The target was bacterial serine acetyltransferase.

Target sequence: MVMFETLRDDYVRHGRSLTEPAFVSLAVYRYGRWALGLKNPGARWLAGKLYALMKTLILNVTKVWIPPQVRLGRDFHIIHAEGSLSIHPDVVIGDRCGVMHNVTIGTNMGPGAPVIGDDVFIGVNSCVLGPITIGDRVRIGANTAVTTNVPPDSVVIGSPAKIYPSLPIFAAKKKAPAHE

Starting minibinder: DEEESKESDYTIAGILGFLLIFIAFFFGGDGRANDLFDDILEMAESAENEEEFEEALKKFLKRFKKFLKRLKKRR

Computed backbone of the complex, before any changes:
């Protein structure tokens, strides 16, 4: 069942440690996401009450808030829970993304929320705002406000934010002269 | 991804998911609580029907009662 599979992924990703508040906040999100998909009214009512209780409890301990409407991929890493994480309900985030603390992902004083690809990292005190697309394998530096589309394989740093290509693919396989 | 669920299968699964998160929240870091979490999560992850979820729930409740009795025996 997807809820327990993603819960396992998150548990492993956060070091198999139940003392990580980031894991608990993420687990509550996964439960809420699952509950939204329930078809039976009785089951949905019960799961909704249990979710509301867990949400209330965890928000008194962490400021990590991921609404259950967010489409969040697998292997998400909340690196530090001692700060805030705020994500708008309409955000889409792909697989294997990671975020530092004090990160905001949301709208920019108008309609539209970011769509974030796979393998994206967002540094501390940064925000990703507006109806923009963040490509795969983008790294966003600390203290960076991203309000424009970012192509894949980029680094975004500075204030104002500037987009640079990631280091050239030196790992692109250099072929030694062929020998047979 | 697609949302595939049946009411009966996910009612017990929902209770079990809540209990796993509950023990993580309140008792995370205790070795016996961590073992209980791990074992039951493994059962729930591989469960394919209501009976397997019910078995996991019964095992959780039994071990959790023992865990609580141990905590109440303060020395």
């Amino acid at each position: 069942m997807v809820m327990f599979e993603t819960l396992r992924d998150d548990y492993v990703r956060h070091g198999r440690s139940l003392t990580e508040p980031a894991f608990v906040s993420l687990a509550v999100y996964r439960y809420g996401r699952w509950a939204l998909g329930l078809k039976n009214p009785g089951a949905r009512w019960l799961a909704g009450k249990l979710y509301a209780l867990m949400k209330t409890l965890i928000l008194n301990v962490t400021k990590v808030w991921i609404p259950p409407q967010v489409r969040l991929g697998r292997d998400f890493h909340i690196i530090h829970a001692e700060g805030s994480l705020s994500i708008h309900p309409d955000v889409v985030i792909g697989d294997r993304c990671g975020v530092m603390h004090n990160v905001t992902i949301g709208t920019n004083m108008g309609p539209g929320a970011p769509v974030i690809g796979d393998d994206v990292f967002i540094g501390v005190n940064s925000c990703v705002l507006g109806p923009i697309t963040i490509g795969d394998r983008v790294r966003i530096g600390a203290n960076t406000a991203v309000t424009t589309n970012v192509p894949p394989d980029s680094v975004v740093i500075g204030s104002p934010a500037k987009i640079y290509p990631s280091l050239p693919i030196f790992a692109a396989k250099k072929k030694a002269p062929a020998h047979e | 991804d697609e949302e595939e669920s049946k009411e009966s299968d996910y009612t017990i699964a929902g209770i079990l998911g809540f209990l796993l998160i509950f023990i993580a929240f309140f008792f995370g870091g205790d070795g016996r609580a961590n073992d209980l979490f791990d074992d039951i999560l493994e059962m729930a992850e591989s469960a394919e029907n209501e009976e397997e979820f019910e078995e996991a729930l019964k095992k959780f409740l039994k071990r959790f009662k023992k865990f609580l009795k141990r905590l109440k025996k303060r020395r």

All structures and changes in binding described here were computed, not measured.

I'd call the first mutant, E3D+G14N, a heavy loser for predicted binding. In the binder's first helix, Gly14 had made a backbone hydrogen bond to the target's Tyr31. Asn14 bonded to the target's Trp34 instead, and nearby binder residues Tyr10 and Ala13 lost packing. Position 3 made no steady contact either way, so I suspect crowding at 14. The starting design remained the current lead.

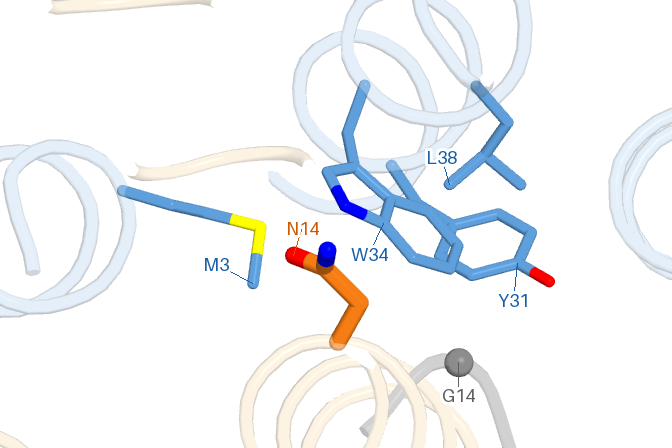
G14N near the target's Tyr31 and Trp34, with the old side chain gray, the new one orange and target residues blue. Dashes in these pictures mark polar contacts in a single prediction; the text follows the consensus of the predictions, so the two can differ.

The modeled complex suggested that A24E+L41M loosened binding relative to the current lead. Met41, in the binder's second helix, kept leucine's contacts with the target's Phe4, Leu7 and Arg8. Glu24 reached the target's Thr19 as well as Leu18, but the pose shifted and the binder's Tyr10 and Ala13 lost packing. A charge beside greasy Leu18 may have been unwelcome.

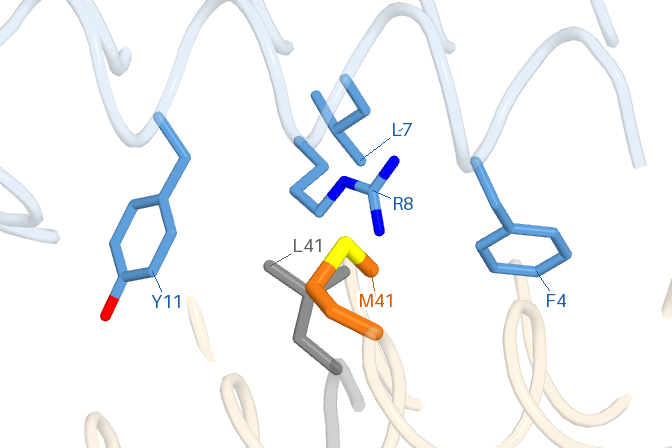
L41M with the target's Phe4, Leu7, Arg8 and Tyr11.

For S5I+A24L, the predicted outcome was a large loss of affinity. The binder's Ser5 had no steady contact, while Ala24 had rested against the target's Leu18. The mutant could not be placed with confidence. With both glutamate and leucine appearing in losers, position 24 may have had little room to spare.

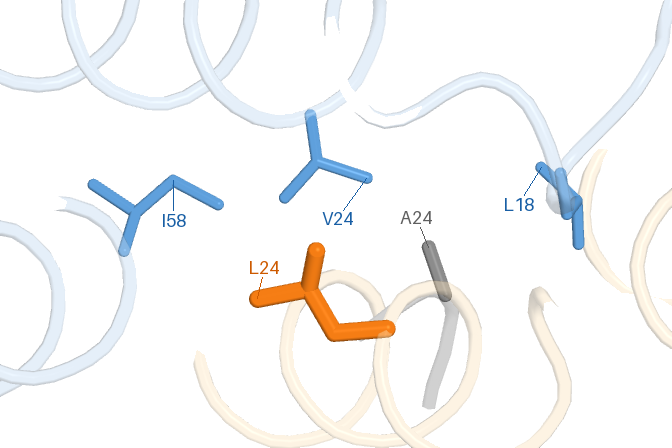
A24L overlaid on the earlier pose, with the target's Leu18, Val24 and Ile58.

Looking at F18R+G29I, the computed verdict was strongly unfavorable, and no reliable pose emerged. The binder's Phe18 had lain against the target's Tyr31, Leu50, Leu53 and Met54, whereas its loop residue Gly29 only grazed the target. Putting a charge into that oily patch was probably costly, though the loop may also have needed glycine's flexibility.

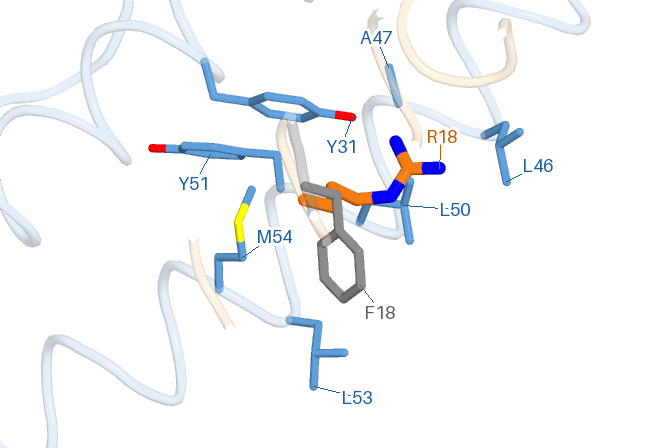
F18R overlaid on the earlier pose, with the target's Tyr31, Leu50, Leu53 and Met54.

I'd call Y10R+I21L a predicted winner, and it became the current lead. The binder's Leu21 met the same target residues as isoleucine had: Ala27, Val28, Tyr31 and Met54. Arg10 only brushed Trp34, giving up tyrosine's packing on the target's Met1, Trp34 and Leu38. Elsewhere, the binder's Phe25 gained the target's Met54, and Leu41 gained its Tyr11. Leucine's shape may have seated the helix better, but the two mutations could not be judged separately.

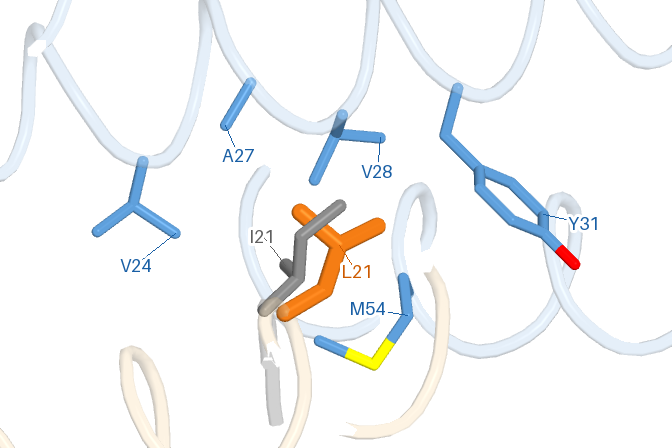
I21L with the target's Ala27, Val28, Tyr31 and Met54.

Modeling suggested that E7R+F18I greatly loosened binding, leaving no trustworthy pose. In the current lead, the binder's Glu7 packed on the target's Met1 and Val2 and hydrogen-bonded to the Val2 backbone. Arginine reversed its charge, while isoleucine kept position 18 greasy but removed the broad ring. Either could have done the damage.

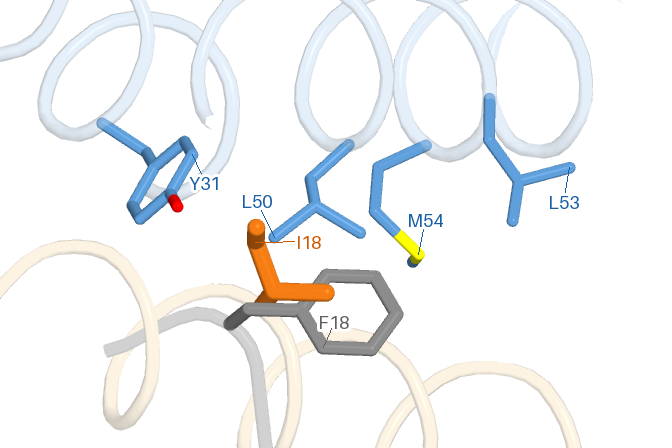
F18I overlaid on the earlier pose, with the target's Tyr31, Leu50, Leu53 and Met54.

G14S+F18H brought a steep predicted drop in affinity. Both binder positions had faced the target's Tyr31, and the mutant's placement was uncertain. Serine added a side chain at a close backbone approach, and histidine offered a smaller, more polar ring to a patch that seemed to prefer a hydrophobic one.

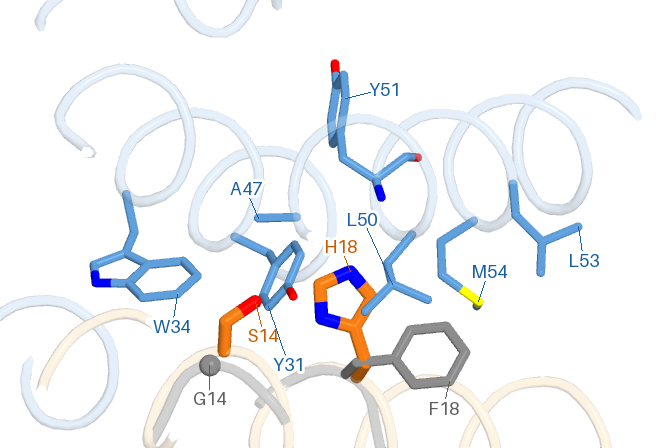
G14S+F18H overlaid on the earlier pose, with the target's Tyr31, Trp34, Leu50 and Met54.

For D9Y+L21I, the modeled binding verdict was unfavorable. The binder's Asp9 had hydrogen-bonded to the backbone of the target's Lys39, whereas Tyr9 found no steady partner. The pose shifted, and the restored Ile21 lay against the target's Phe23 and Val24 instead of leucine's pocket. This fit a preference for leucine, though isoleucine had occupied that pocket in the starting design and the lost hydrogen bond could also have mattered.

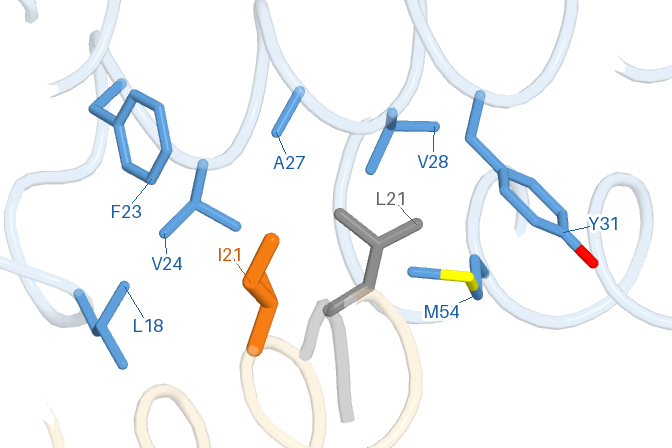
L21I with the target's Phe23, Val24, Ala27, Val28, Tyr31 and Met54.

I'd count G31P+N34K a winner for predicted binding, and it took over as the current lead, keeping Y10R+I21L. In the binder's second helix, Asn34 had simply packed on the target's Leu18. Lys34 kept that contact and added hydrogen bonds to the target's Tyr11 and Arg16 backbone, plausibly thanks to its longer reach. These gains apparently outweighed a little lost packing at binder positions 41 and 45. Position 31 made no steady contact before or after, but proline might have helped by stiffening the start of the helix.

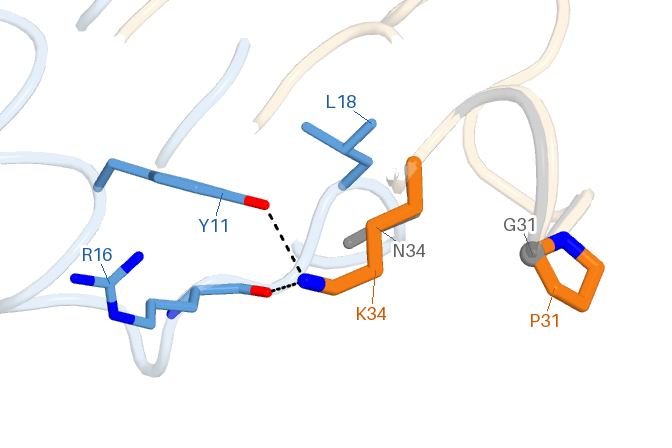
G31P+N34K with the target's Tyr11, Arg16 and Leu18.

The modeled complex indicated that G14Y+F18V bound far more weakly than the current lead. The binder's Tyr14 replaced glycine's bond to Tyr31 with packing on the target's Trp34, Ala35 and Ala47, plus a hydrogen bond to the Ala47 backbone. Val18, however, retained only Leu50 from phenylalanine's patch, and the binder's Leu21 lost the target's Met54. New contacts at the edge apparently could not repay a hollowed-out center.

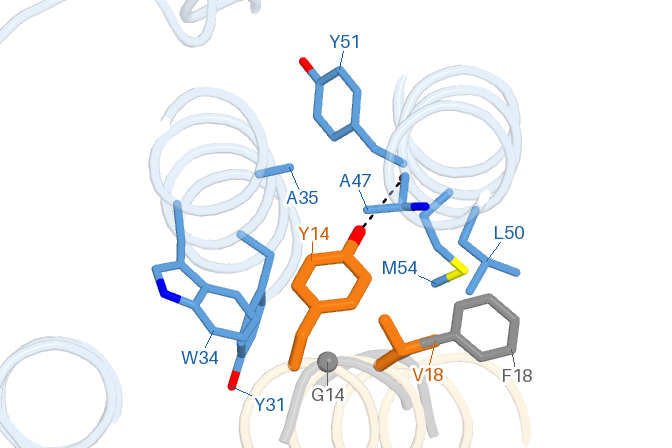
G14Y+F18V with the target's Tyr31, Trp34, Ala35, Ala47 and Leu50.

With K34H+L41Q, the prediction was a large loss of affinity and no dependable pose. Histidine probably could not reach the hydrogen-bonding partners of the binder's Lys34. Glutamine put a polar amide where Leu41 had nestled against the target's Phe4, Leu7 and Arg8. Both were plausible causes.

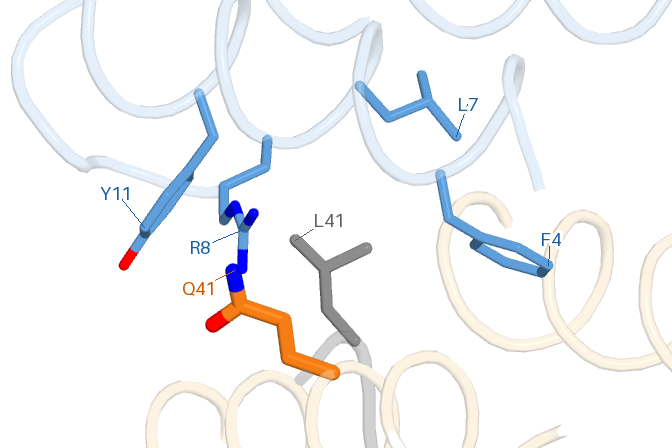
L41Q with the target's Phe4, Leu7, Arg8 and Tyr11.

Looking at E45R+F53V, the computed verdict was neutral, so the current lead stayed. The binder's Glu45 had formed a salt bridge with the target's Arg8. Arg45 put a like charge there instead, while also touching the target's Phe4. In the binder's third helix, Val53 kept phenylalanine's contact with the target's Met1 but lost Phe4, which the binder's Leu16 picked up. Neither the salt bridge nor the ring seemed essential.

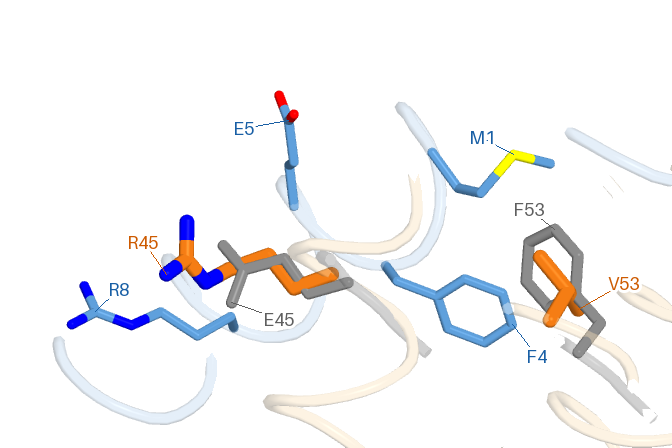
E45R+F53V with the target's Met1, Phe4, Glu5 and Arg8.

I'd rate F25Y+F37V a heavy loser in the predictions. The binder's Tyr25 preserved packing on the target's Met54, Leu57, Ile58 and Val61 and added a hydrogen bond to the Leu57 backbone. Val37 still touched the target's Tyr11 and Leu18 but fell short of Phe23, and the binder's Lys34 lost its hold on both Tyr11 and Leu18. The missing ring at 37 looked the likelier cause, although burying a hydroxyl at 25 could also have carried a cost.

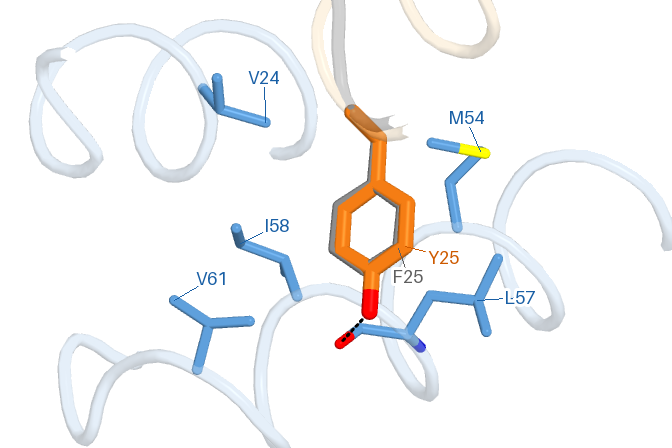
F25Y with the target's Met54, Leu57, Ile58 and Val61.

The model suggested that D38G+A44S sharply loosened binding, and it offered no convincing pose. The binder's Asp38 had hydrogen-bonded to the target's Tyr11, and Ala44 had packed on its Phe4. Glycine removed the bonding group and may have weakened the helix, while serine made a small greasy contact more polar.

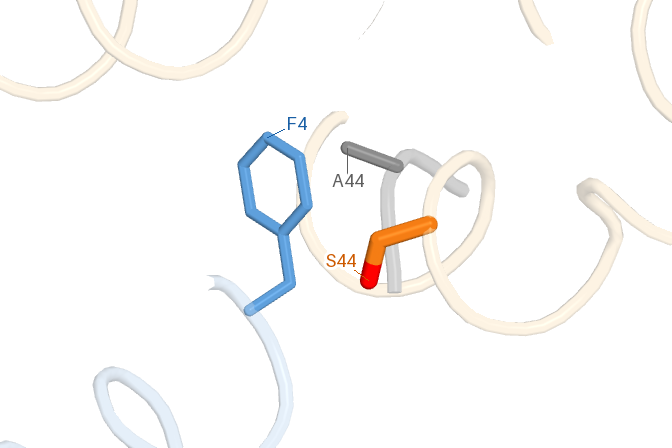
A44S with the target's Phe4.

For G14L+F18Y, the expected result was a large fall in affinity, with the binder's position unresolved. Leucine added bulk where the binder's Gly14 had approached the target's Tyr31, and tyrosine brought a hydroxyl to Phe18's hydrophobic patch. Asparagine, serine, tyrosine and leucine at 14 had all appeared in losers, consistent with a tight fit, though none came alone.

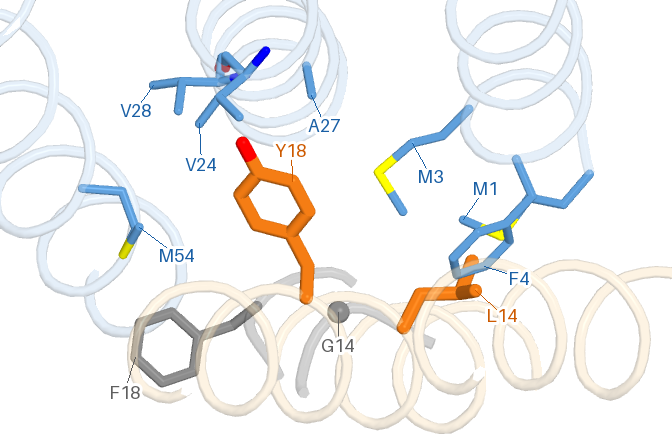
G14L+F18Y overlaid on the earlier pose, with the target's Phe4, Val24, Ala27, Val28 and Met54.

Turning to F18Y+L21K, the predicted verdict was strongly unfavorable, again without a credible pose. Lysine brought a charge to where the binder's Leu21 had packed among the target's Ala27, Val28, Tyr31 and Met54. Burying it would probably be expensive, so the result said little about Tyr18 by itself.

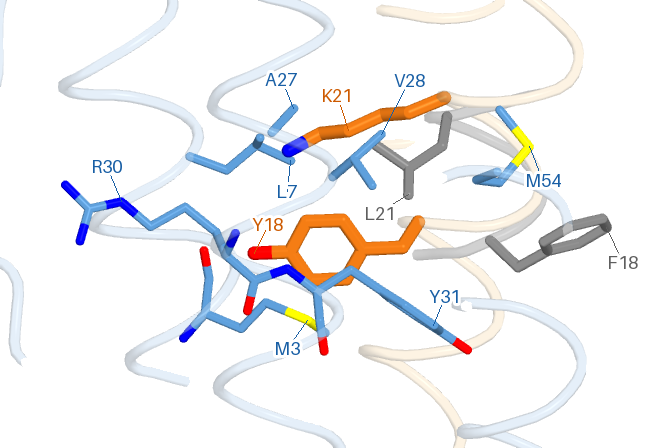
F18Y+L21K overlaid on the earlier pose, with the target's Ala27, Val28, Tyr31 and Met54.

I'd call A13E+E45Y neutral for predicted binding, and it was not carried forward. Binder position 13 traded contact with the target's Met1 for Phe4. Tyr45 gave up the salt bridge but still packed on the target's Glu5 and Arg8, and the binder's Glu42 moved against Arg8. As with arginine at 45, this edge seemed able to rearrange at little cost.

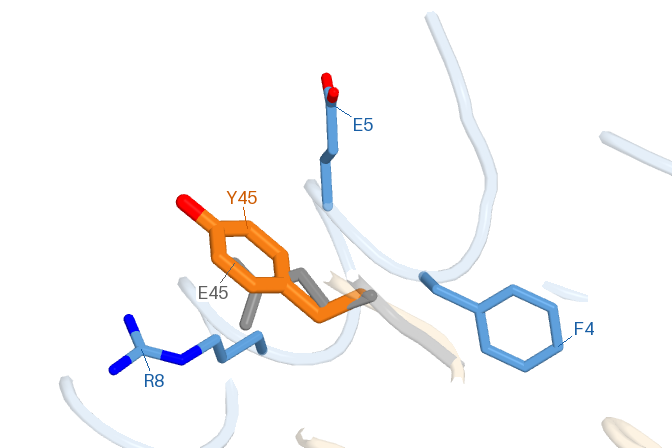
E45Y with the target's Phe4, Glu5 and Arg8.

The best design overall carried Y10R+I21L+G31P+N34K. It was predicted to bind far better than the starting design, with a confidently modeled interface.

Final sequence: DEEESKESDRTIAGILGFLLLFIAFFFGGDPRAKDLFDDILEMAESAENEEEFEEALKKFLKRFKKFLKRLKKRR

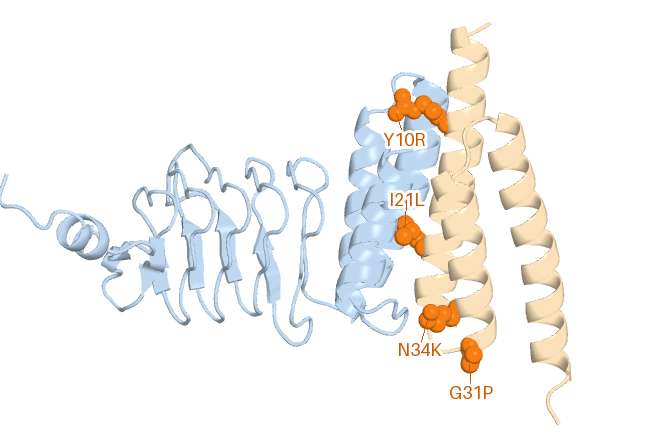
The final complex, with the target pale blue, the binder pale orange and side chains that differ from the start as orange spheres.

Although every mutation was tested with a partner, the predictions favored a consistent picture. The binder's first helix did best with a hydrophobic face: Phe18 against the target's Tyr31, Leu50, Leu53 and Met54, Leu21 against its Ala27, Val28, Tyr31 and Met54, and Phe25 against its Met54, Leu57, Ile58 and Val61. Small residues were favored alongside, with glycine at 14 and alanine at 24.

In the second helix, the predictions favored a large ring at 37 to reach the target's Phe23, and Leu41 and Ala44 to cover its Phe4. Polar groups fit around the target's Tyr11, where the binder's long Lys34 and its Asp38 supplied hydrogen bonds. Binder positions 10, 13, 45 and 53 appeared more forgiving.

The changes to avoid, by these predictions, were bulk at 14 or 24, charged or polar groups at 18, 21 or 41, smaller side chains at 18 or 37, and loss of the hydrogen bonds to Tyr11.